Target, the bacterial protein ADP-ribosylation/crystallin J1 (possibly one domain of it): MNTKTLYRPVGPRELKLIEESGWKAFPPRLPEQPIFYPVMNEEYAIQIARDWNVAASGSGFVTRFDVDAEFLIRYGEQVVGGNVHRELWVPAEELEEFNRHIVGSIEVTQSFFPSPEGAEQQSPGQATKERSPGEEVKDG

Starting minibinder: RRRRRLRRRLRRVLERILERFGEEAAAQVRPRFERVPREELARRALDALDARLGEFASYEELMAFLYG

The two are predicted to dock like this:
């Protein structure tokens, strides 16, 4: 059997549901989220988890899993930027079937948390804090 | 035709994203809707995004919702 390794960046709530499944399944989509987005490489999942999930949800995690390669043929790869920005678009109603084609367990490969600004930070953050506060507030 | 209405709807949503979050945000969103092969899926995704668009405080929040 040929498998394909895929990745999915998740926030803390989705991670807990994955754990509750025994690390075997992604949870059903919310009604307002009709597409499930696995991605084709870890670099892209890292970008999403680190940059978007942390900001929106407080933490971000990269998951890795293997899927039956024959099953995946039905979902054409989508390139949404540079060559690393490759993903699949799985309709929400097909996620249950998608989960049945996961081989082995879903694993966490990376975890990201917000930097404690008031504790021991060494980086200035991406907010460009060298600016005077009188012109433009970008710290928000 | 159904596809023409979808493209018009997408253009209007992208204009709102451009206004609120700038060109980079619109460029990130556009391909995720232009190339969706299933028209009904594209419409559902676009409707959901459009309904929530005013609630996002940042580009990161918009993208996390989209991938969510």
């Amino acid at each position: 059997m040929n498998t394909k390794t895929l990745y999915r960046p998740v926030g803390p709530r989705e991670l807990k549901l994955i754990e509750e499944s025994g690390w075997k399944a992604f949870p059903p989509r919310l009604p307002e989220q009709p597409i499930f987005y696995p991605v084709m490489n870890e670099e892209y999942a890292i970008q999403i988890a680190r940059d978007w999930n942390v900001a929106a949800s407080g933490s971000g995690f990269v998951t890795r899993f293997d899927v039956d390669a024959e099953f995946l043929i039905r979902y054409g790869e989508q390139v949404v930027g540079g060559n690393v920005h490759r993903e699949l678009w799985v309709p929400a109603e097909e996620l249950e079937e998608f989960n049945r084609h996961i081989v082995g367990s879903i694993e966490v490969t990376q975890s990201f948390f917000p930097s404690p600004e008031g504790a021991e930070q060494q980086s200035p953050g991406q907010a460009t804090k060298e600016r005077s506060p009188g012109e433009e507030v970008k710290d928000g | 035709r159904r596809r023409r209405r979808l493209r018009r709807r997408l253009r209007r949503v992208l204009e709102r994203i451009l206004e609120r979050f700038g060109e980079e945000a619109a460029a990130q969103v556009r391909p995720r809707f232009e190339r969706v092969p299933r028209e009904e899926l594209a419409r559902r995704a676009l409707d959901a995004l459009d309904a929530r668009l005013g609630e996002f405080a940042s580009y990161e929040e918009l993208m996390a919702f989209l991938y969510g």

The target site includes a helical patch (Tyr44, Ile48, Trp52), a loop (Arg29 to Tyr37), and a surface around Trp89 with acidic Glu87, Glu93 and Glu94 nearby. The binder meets it with helices 2 to 4 and adjoining loops. Every structure and binding effect here is a computer prediction, with nothing measured.

Each mutant is compared with the baseline, the best design so far. Substitutions always come in groups, so explanations are inferences. Residues belong to the binder unless labelled as the target's.

## Mutant 1: positions 44, 60, 64

With p.Arg44Glu, p.Glu60Asp and p.Ala64Asp, computed binding goes down. The complex cannot be modelled reliably, so the new contacts are unknown. In helix 3, Arg44 forms a salt bridge with target Glu93, which a glutamate would likely repel. In helix 4, Glu60 and Ala64 lie against target Trp52, a poor partner for short, charged aspartates. The starting design remains the baseline.

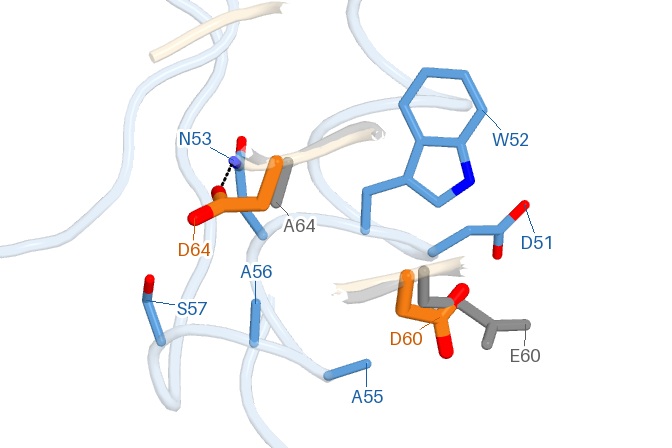
p.Glu60Asp and p.Ala64Asp near target Trp52 and Ala55, with old side chains gray, new ones orange and target residues blue. Here and below, any dashes link polar atoms that lie close in one sampled model; some don't hold up in repeat predictions, and the text doesn't count them.

## Mutant 2: positions 28, 67

The pair p.Gln28Arg and p.Tyr67His is predicted to bind better. In helix 2, the longer Arg28 rests against target Trp52, which glutamine only grazes; arginine often pairs well with aromatic rings. In helix 4, His67 gives up tyrosine's hydrogen bonds to target Tyr44 and Glu87, but nestles against target Tyr44, Ile48 and Trp52, where a smaller ring may fit more easily. Both substitutions are kept.

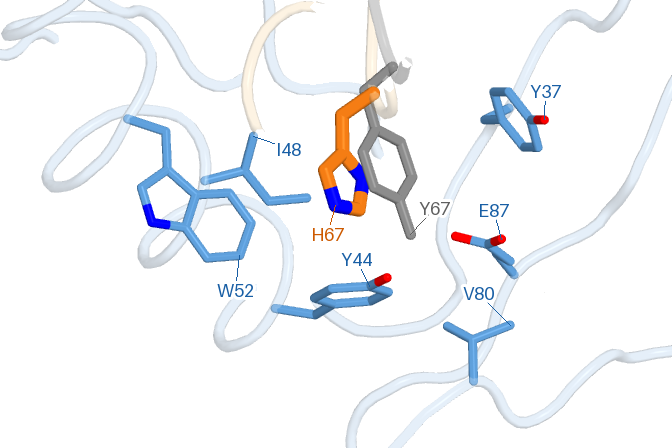
p.Tyr67His among target Tyr44, Ile48, Trp52 and Glu87.

## Mutant 3: positions 60, 65

Predicted binding is reduced by p.Glu60Asp with p.Phe65Met. Asp60 retains its contacts with target Trp52 and Ala55, but Met65 loses phenylalanine's contact with target Glu32 and its backbone hydrogen bond to target Gln33. Arg28 also leaves target Trp52. The flat ring may seat helix 4 better than a flexible chain does. Neither change stays.

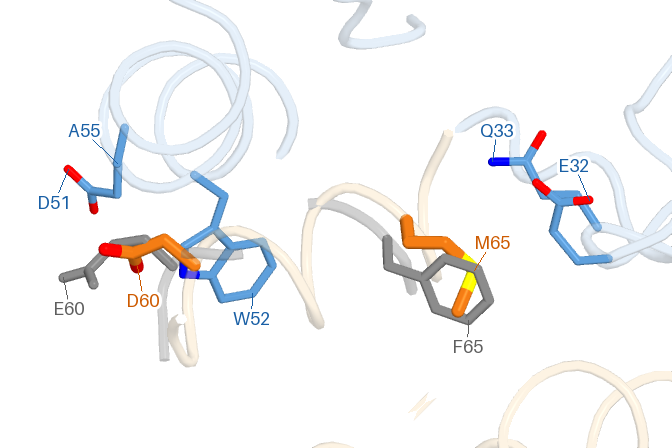
p.Glu60Asp and p.Phe65Met with target Glu32, Gln33 and Trp52.

## Mutant 4: positions 66, 68

Combining p.Leu66Ile and p.Gly68Ala gives what is expected to be a stronger binder. Residue 66 only brushes target Tyr37 either way. Terminal Ala68 keeps a backbone hydrogen bond to target Arg29 but loses the one to target Arg8, while Arg32 gains a hydrogen bond to target Tyr44. The contacts offer no clear explanation, though alanine may steady the end of helix 4. This becomes the baseline.

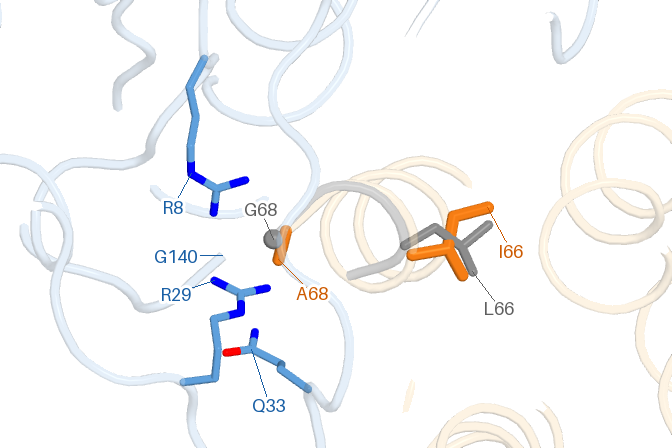
p.Gly68Ala and p.Leu66Ile with target Arg8, Arg29 and Gln33.

## Mutant 5: positions 31, 35, 36, 50

The set p.Pro31Glu, p.Arg35Asn, p.Val36Pro and p.Asp50Ala is computed to be favorable. Contact at position 31 shifts from target Val80 to Gly81. Asn35 gives up arginine's contacts with target Val79 and Trp89, and position 50 stays off the interface. Pro36 takes valine's place against target Trp89, perhaps stiffening the loop after helix 2. Arg28 also gains hydrogen bonds to target Gln47 and His85. All four carry forward.

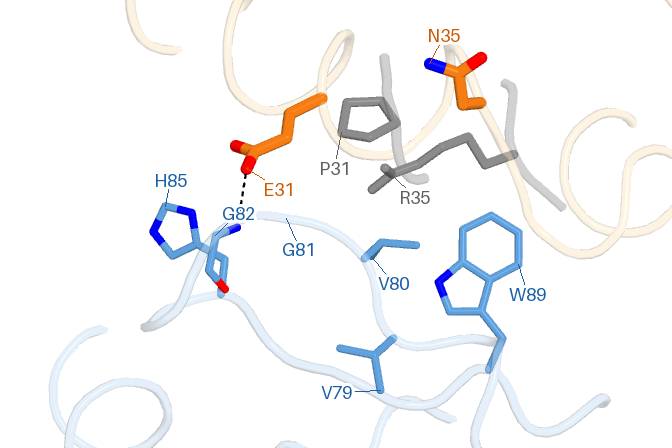
p.Pro31Glu and p.Arg35Asn near target Val80, Gly81 and Trp89.

## Mutant 6: positions 36, 41, 63, 68

Together, p.Pro36Ser, p.Leu41Gln, p.Met63Glu and p.Ala68Arg are predicted to bind far worse. No dependable binding geometry emerges. In the baseline, Pro36 and Leu41 cover target Trp89 and Met63 lies on target Trp52, so polar replacements plausibly weaken both nonpolar patches. Arg68 would also bring positive charge near target Arg29. The set is discarded.

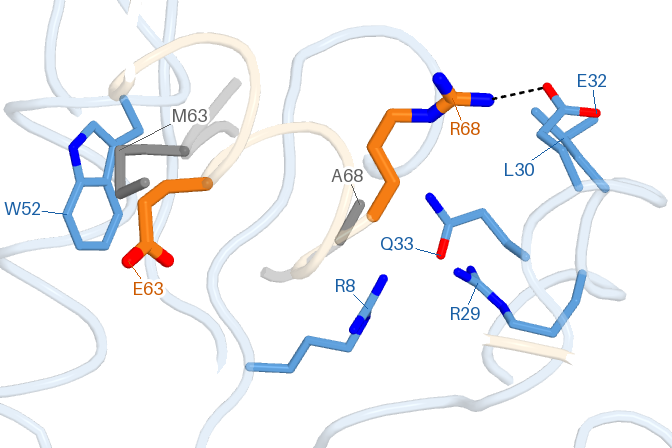
p.Ala68Arg and p.Met63Glu with target Arg8, Arg29 and Trp52.

## Mutant 7: positions 18, 52, 56

Computed binding goes up with p.Leu18Arg, p.Arg52Asn and p.Phe56Leu. Position 18, in helix 1, and position 56, in a loop, have no lasting target contact before or after. Asn52 loses arginine's salt bridge to target Glu32, and Arg28 loses its recent hydrogen bonds. The contacts do not account for the gain, which may arise within the binder's own fold. This mutant is the new baseline.

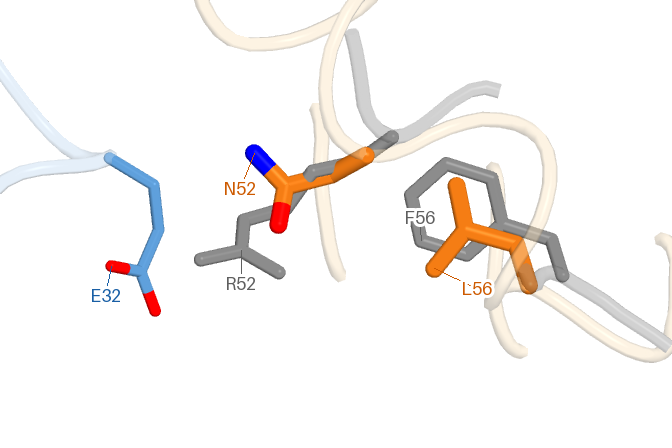
p.Arg52Asn and p.Phe56Leu with target Glu32.

## Mutant 8: positions 31, 32, 33, 65

The mutant carrying p.Glu31Pro, p.Arg32Met, p.Phe33Val and p.Phe65Tyr is expected to be a much weaker binder. Met32 touches target Tyr37 and Trp89, but cannot reproduce arginine's salt bridge to target Glu87 or hydrogen bond to target Tyr44. The smaller Val33 no longer reaches target Trp89, and Pro36 loses it too. These losses seem to outweigh Tyr65's new hydrogen bond to the backbone of target Glu32. Position 31 remains peripheral, and the baseline stands.

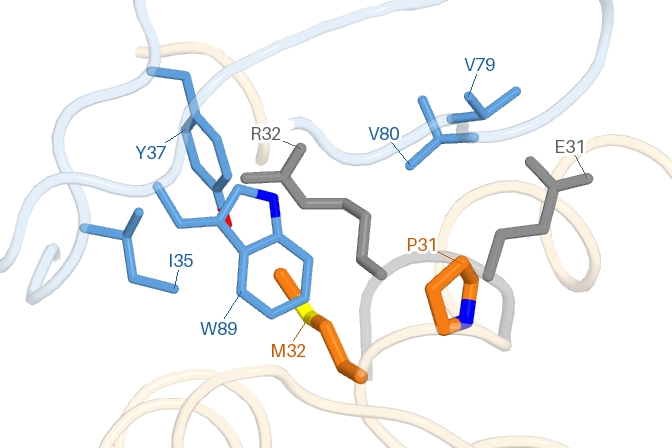
p.Arg32Met and p.Glu31Pro near target Tyr37, Val80 and Trp89, with the old binder overlaid on the new pose.

## Mutant 9: positions 44, 65

Pairing p.Arg44His with p.Phe65His is computed to be unfavorable. His44 still touches target Pro34 but, being shorter and mostly neutral, forms no salt bridge with target Glu93. His65 keeps the contact with target Glu32, making the lost charge pair the more visible cost. Both are dropped.

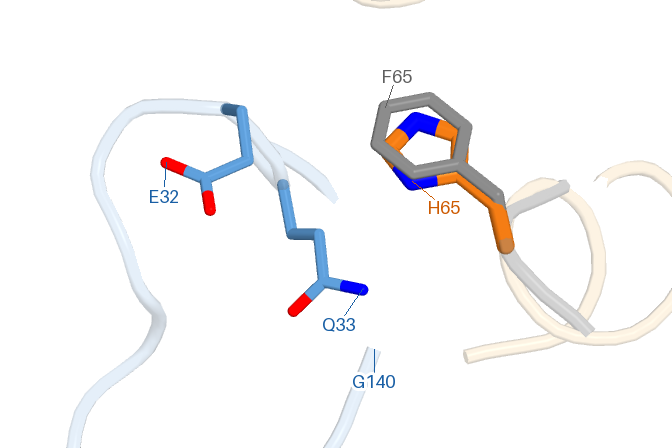
p.Phe65His beside target Glu32 and Gln33.

## Mutant 10: positions 42, 59

With p.Ala42Val and p.Tyr59Phe, predicted binding is greatly reduced. Residue 59, in helix 4, only skims target Trp52 in either form. Val42, in helix 3, touches target Trp89 as alanine does, but Pro36 loses that ring, suggesting that the branched side chain crowds it out. The baseline is unchanged.

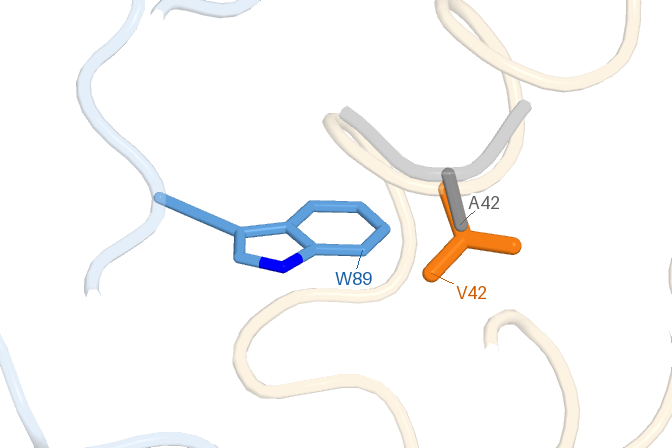
p.Ala42Val against target Trp89.

## Mutant 11: positions 44, 48, 68

Computed binding falls sharply with p.Arg44His, p.Ala48Thr and p.Ala68Thr. The salt bridge to target Glu93 again disappears. Thr48 adds a hydrogen bond to the backbone of target Glu32, and Thr68 keeps alanine's backbone bonds to target Arg8 and Arg29. The contacts leave the size of the drop unexplained, although threonine suits helices less well than alanine. None is retained.

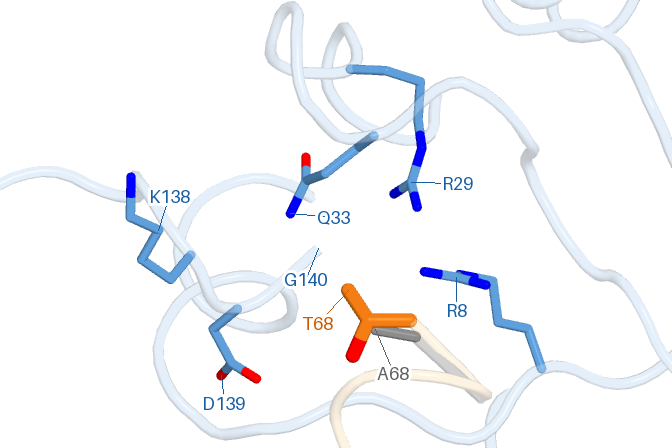
p.Ala68Thr near target Arg8, Arg29 and Gln33.

## Mutant 12: positions 42, 44

The combination of p.Ala42Lys and p.Arg44Leu is predicted to bind worse. Lys42 makes only glancing contact with target Trp89, and neighboring Leu41 loses target Ile35. Leu44 preserves the contact with target Pro34 but has no charge for target Glu93, suggesting that nonpolar contact alone is not enough here. The baseline holds.

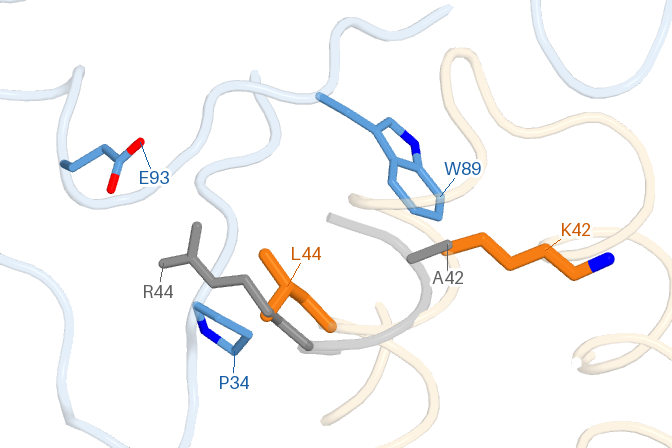
p.Arg44Leu and p.Ala42Lys with target Pro34, Trp89 and Glu93.

## Mutant 13: positions 45, 67

Introducing p.Ala45Val and p.His67Ile yields an expected binder that is much weaker. Val45, in helix 3, makes fuller contact with target Pro34 and Ile35 than alanine. However, Ile67 loses target Tyr44 while keeping target Ile48 and Trp52, and Ala64 comes away from target Trp52. A branched side chain may fit this patch less well than histidine's flat ring. Neither carries forward.

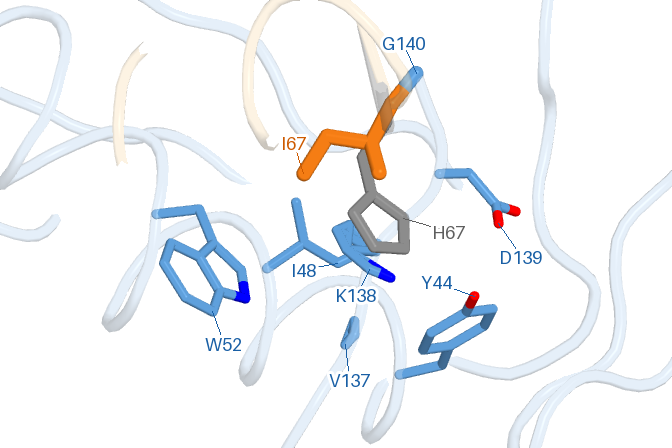
p.His67Ile with target Tyr44, Ile48 and Trp52.

## Mutant 14: positions 28, 63

The substitutions p.Arg28His and p.Met63Trp are computed to be strongly unfavorable. His28 leaves target Trp52 and merely grazes target Val80. Trp63 still meets target Trp52, though its rigid bulk may adapt less well than methionine. Arg38 regains a salt bridge to target Glu94, apparently too little to compensate. The pair is set aside.

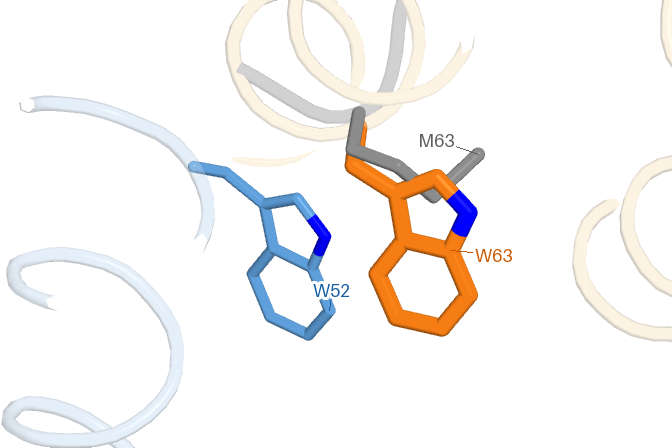
p.Met63Trp beside target Trp52.

## Mutant 15: positions 33, 45, 60

Predicted binding is much reduced by p.Phe33Met, p.Ala45His and p.Glu60Lys. Met33 stays on target Trp89, and Lys60 stays on target Trp52 and Ala55 despite the reversed charge. His45 adds a hydrogen bond to target Tyr37 and reaches target Trp89, while Ala42 loses that ring. Crowding is possible, but the contacts single out no cause. The baseline stays.

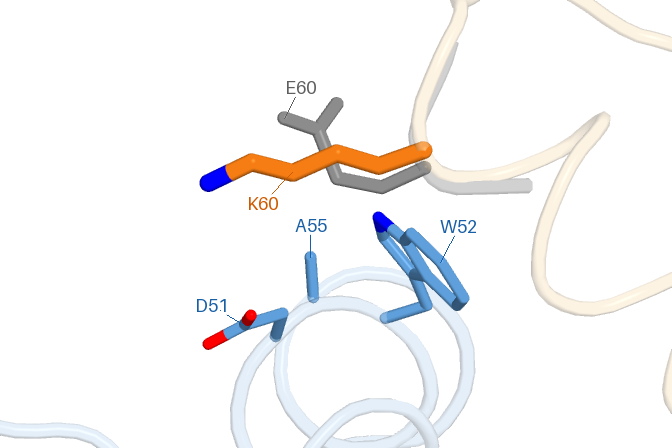
p.Glu60Lys near target Asp51, Trp52 and Ala55.

## Mutant 16: positions 31, 42, 67

With p.Glu31Leu, p.Ala42Val and p.His67Tyr, computed binding goes down a long way. Leu31 remains at the edge, near target Val80. Tyr67 touches the same target residues as histidine, without recovering its original hydrogen bonds. As in mutant 10, Val42 coincides with Pro36 losing target Trp89, which strengthens the case for crowding. These changes are not kept.

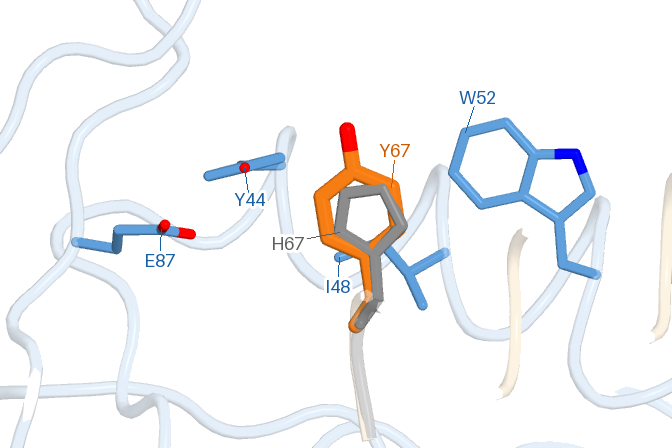
p.His67Tyr among target Tyr44, Ile48, Trp52 and Glu87.

## The final design

The best design is mutant 7, which accumulates the substitutions of mutants 2, 4, 5 and 7. It is predicted to bind far better than the start, with a confidently modelled interface.

Final sequence: RRRRRLRRRLRRVLERIRERFGEEAAARVRERFENPPREELARRALDALAANLGELASYEELMAFIHA

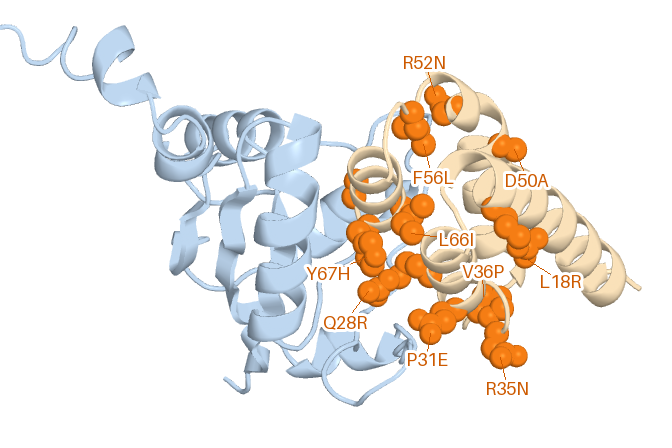
The final complex, with the target pale blue, the binder pale orange, and side chains that differ from the start as orange spheres.

## What this target wants

The predictions favor close cover of two target tryptophans. Target Trp89 takes nonpolar Phe33, Pro36, Leu41 and a small Ala42. Target Trp52 takes the long side chains of Arg28, Glu60 and Met63, a small Ala64, and His67, whose compact ring also meets target Tyr44 and Ile48.

They also favor arginine at 32 and 44, paired with target Glu87 and Glu93; every mutant replacing either is predicted to bind worse. Along the target loop, the preferred arrangement has Ala48 and Phe65 against target Glu32, and the backbone of Ala68 bonded to target Arg8 and Arg29.

Since no substitution is tested alone, the cautions are provisional: avoid enlarging Ala42 or Ala45, putting polar residues at 36, 41, 63 or 64, or shortening Arg28 or Glu60. Extra hydrogen bonds are no guarantee of better predicted binding, especially when the packing around either tryptophan is disturbed.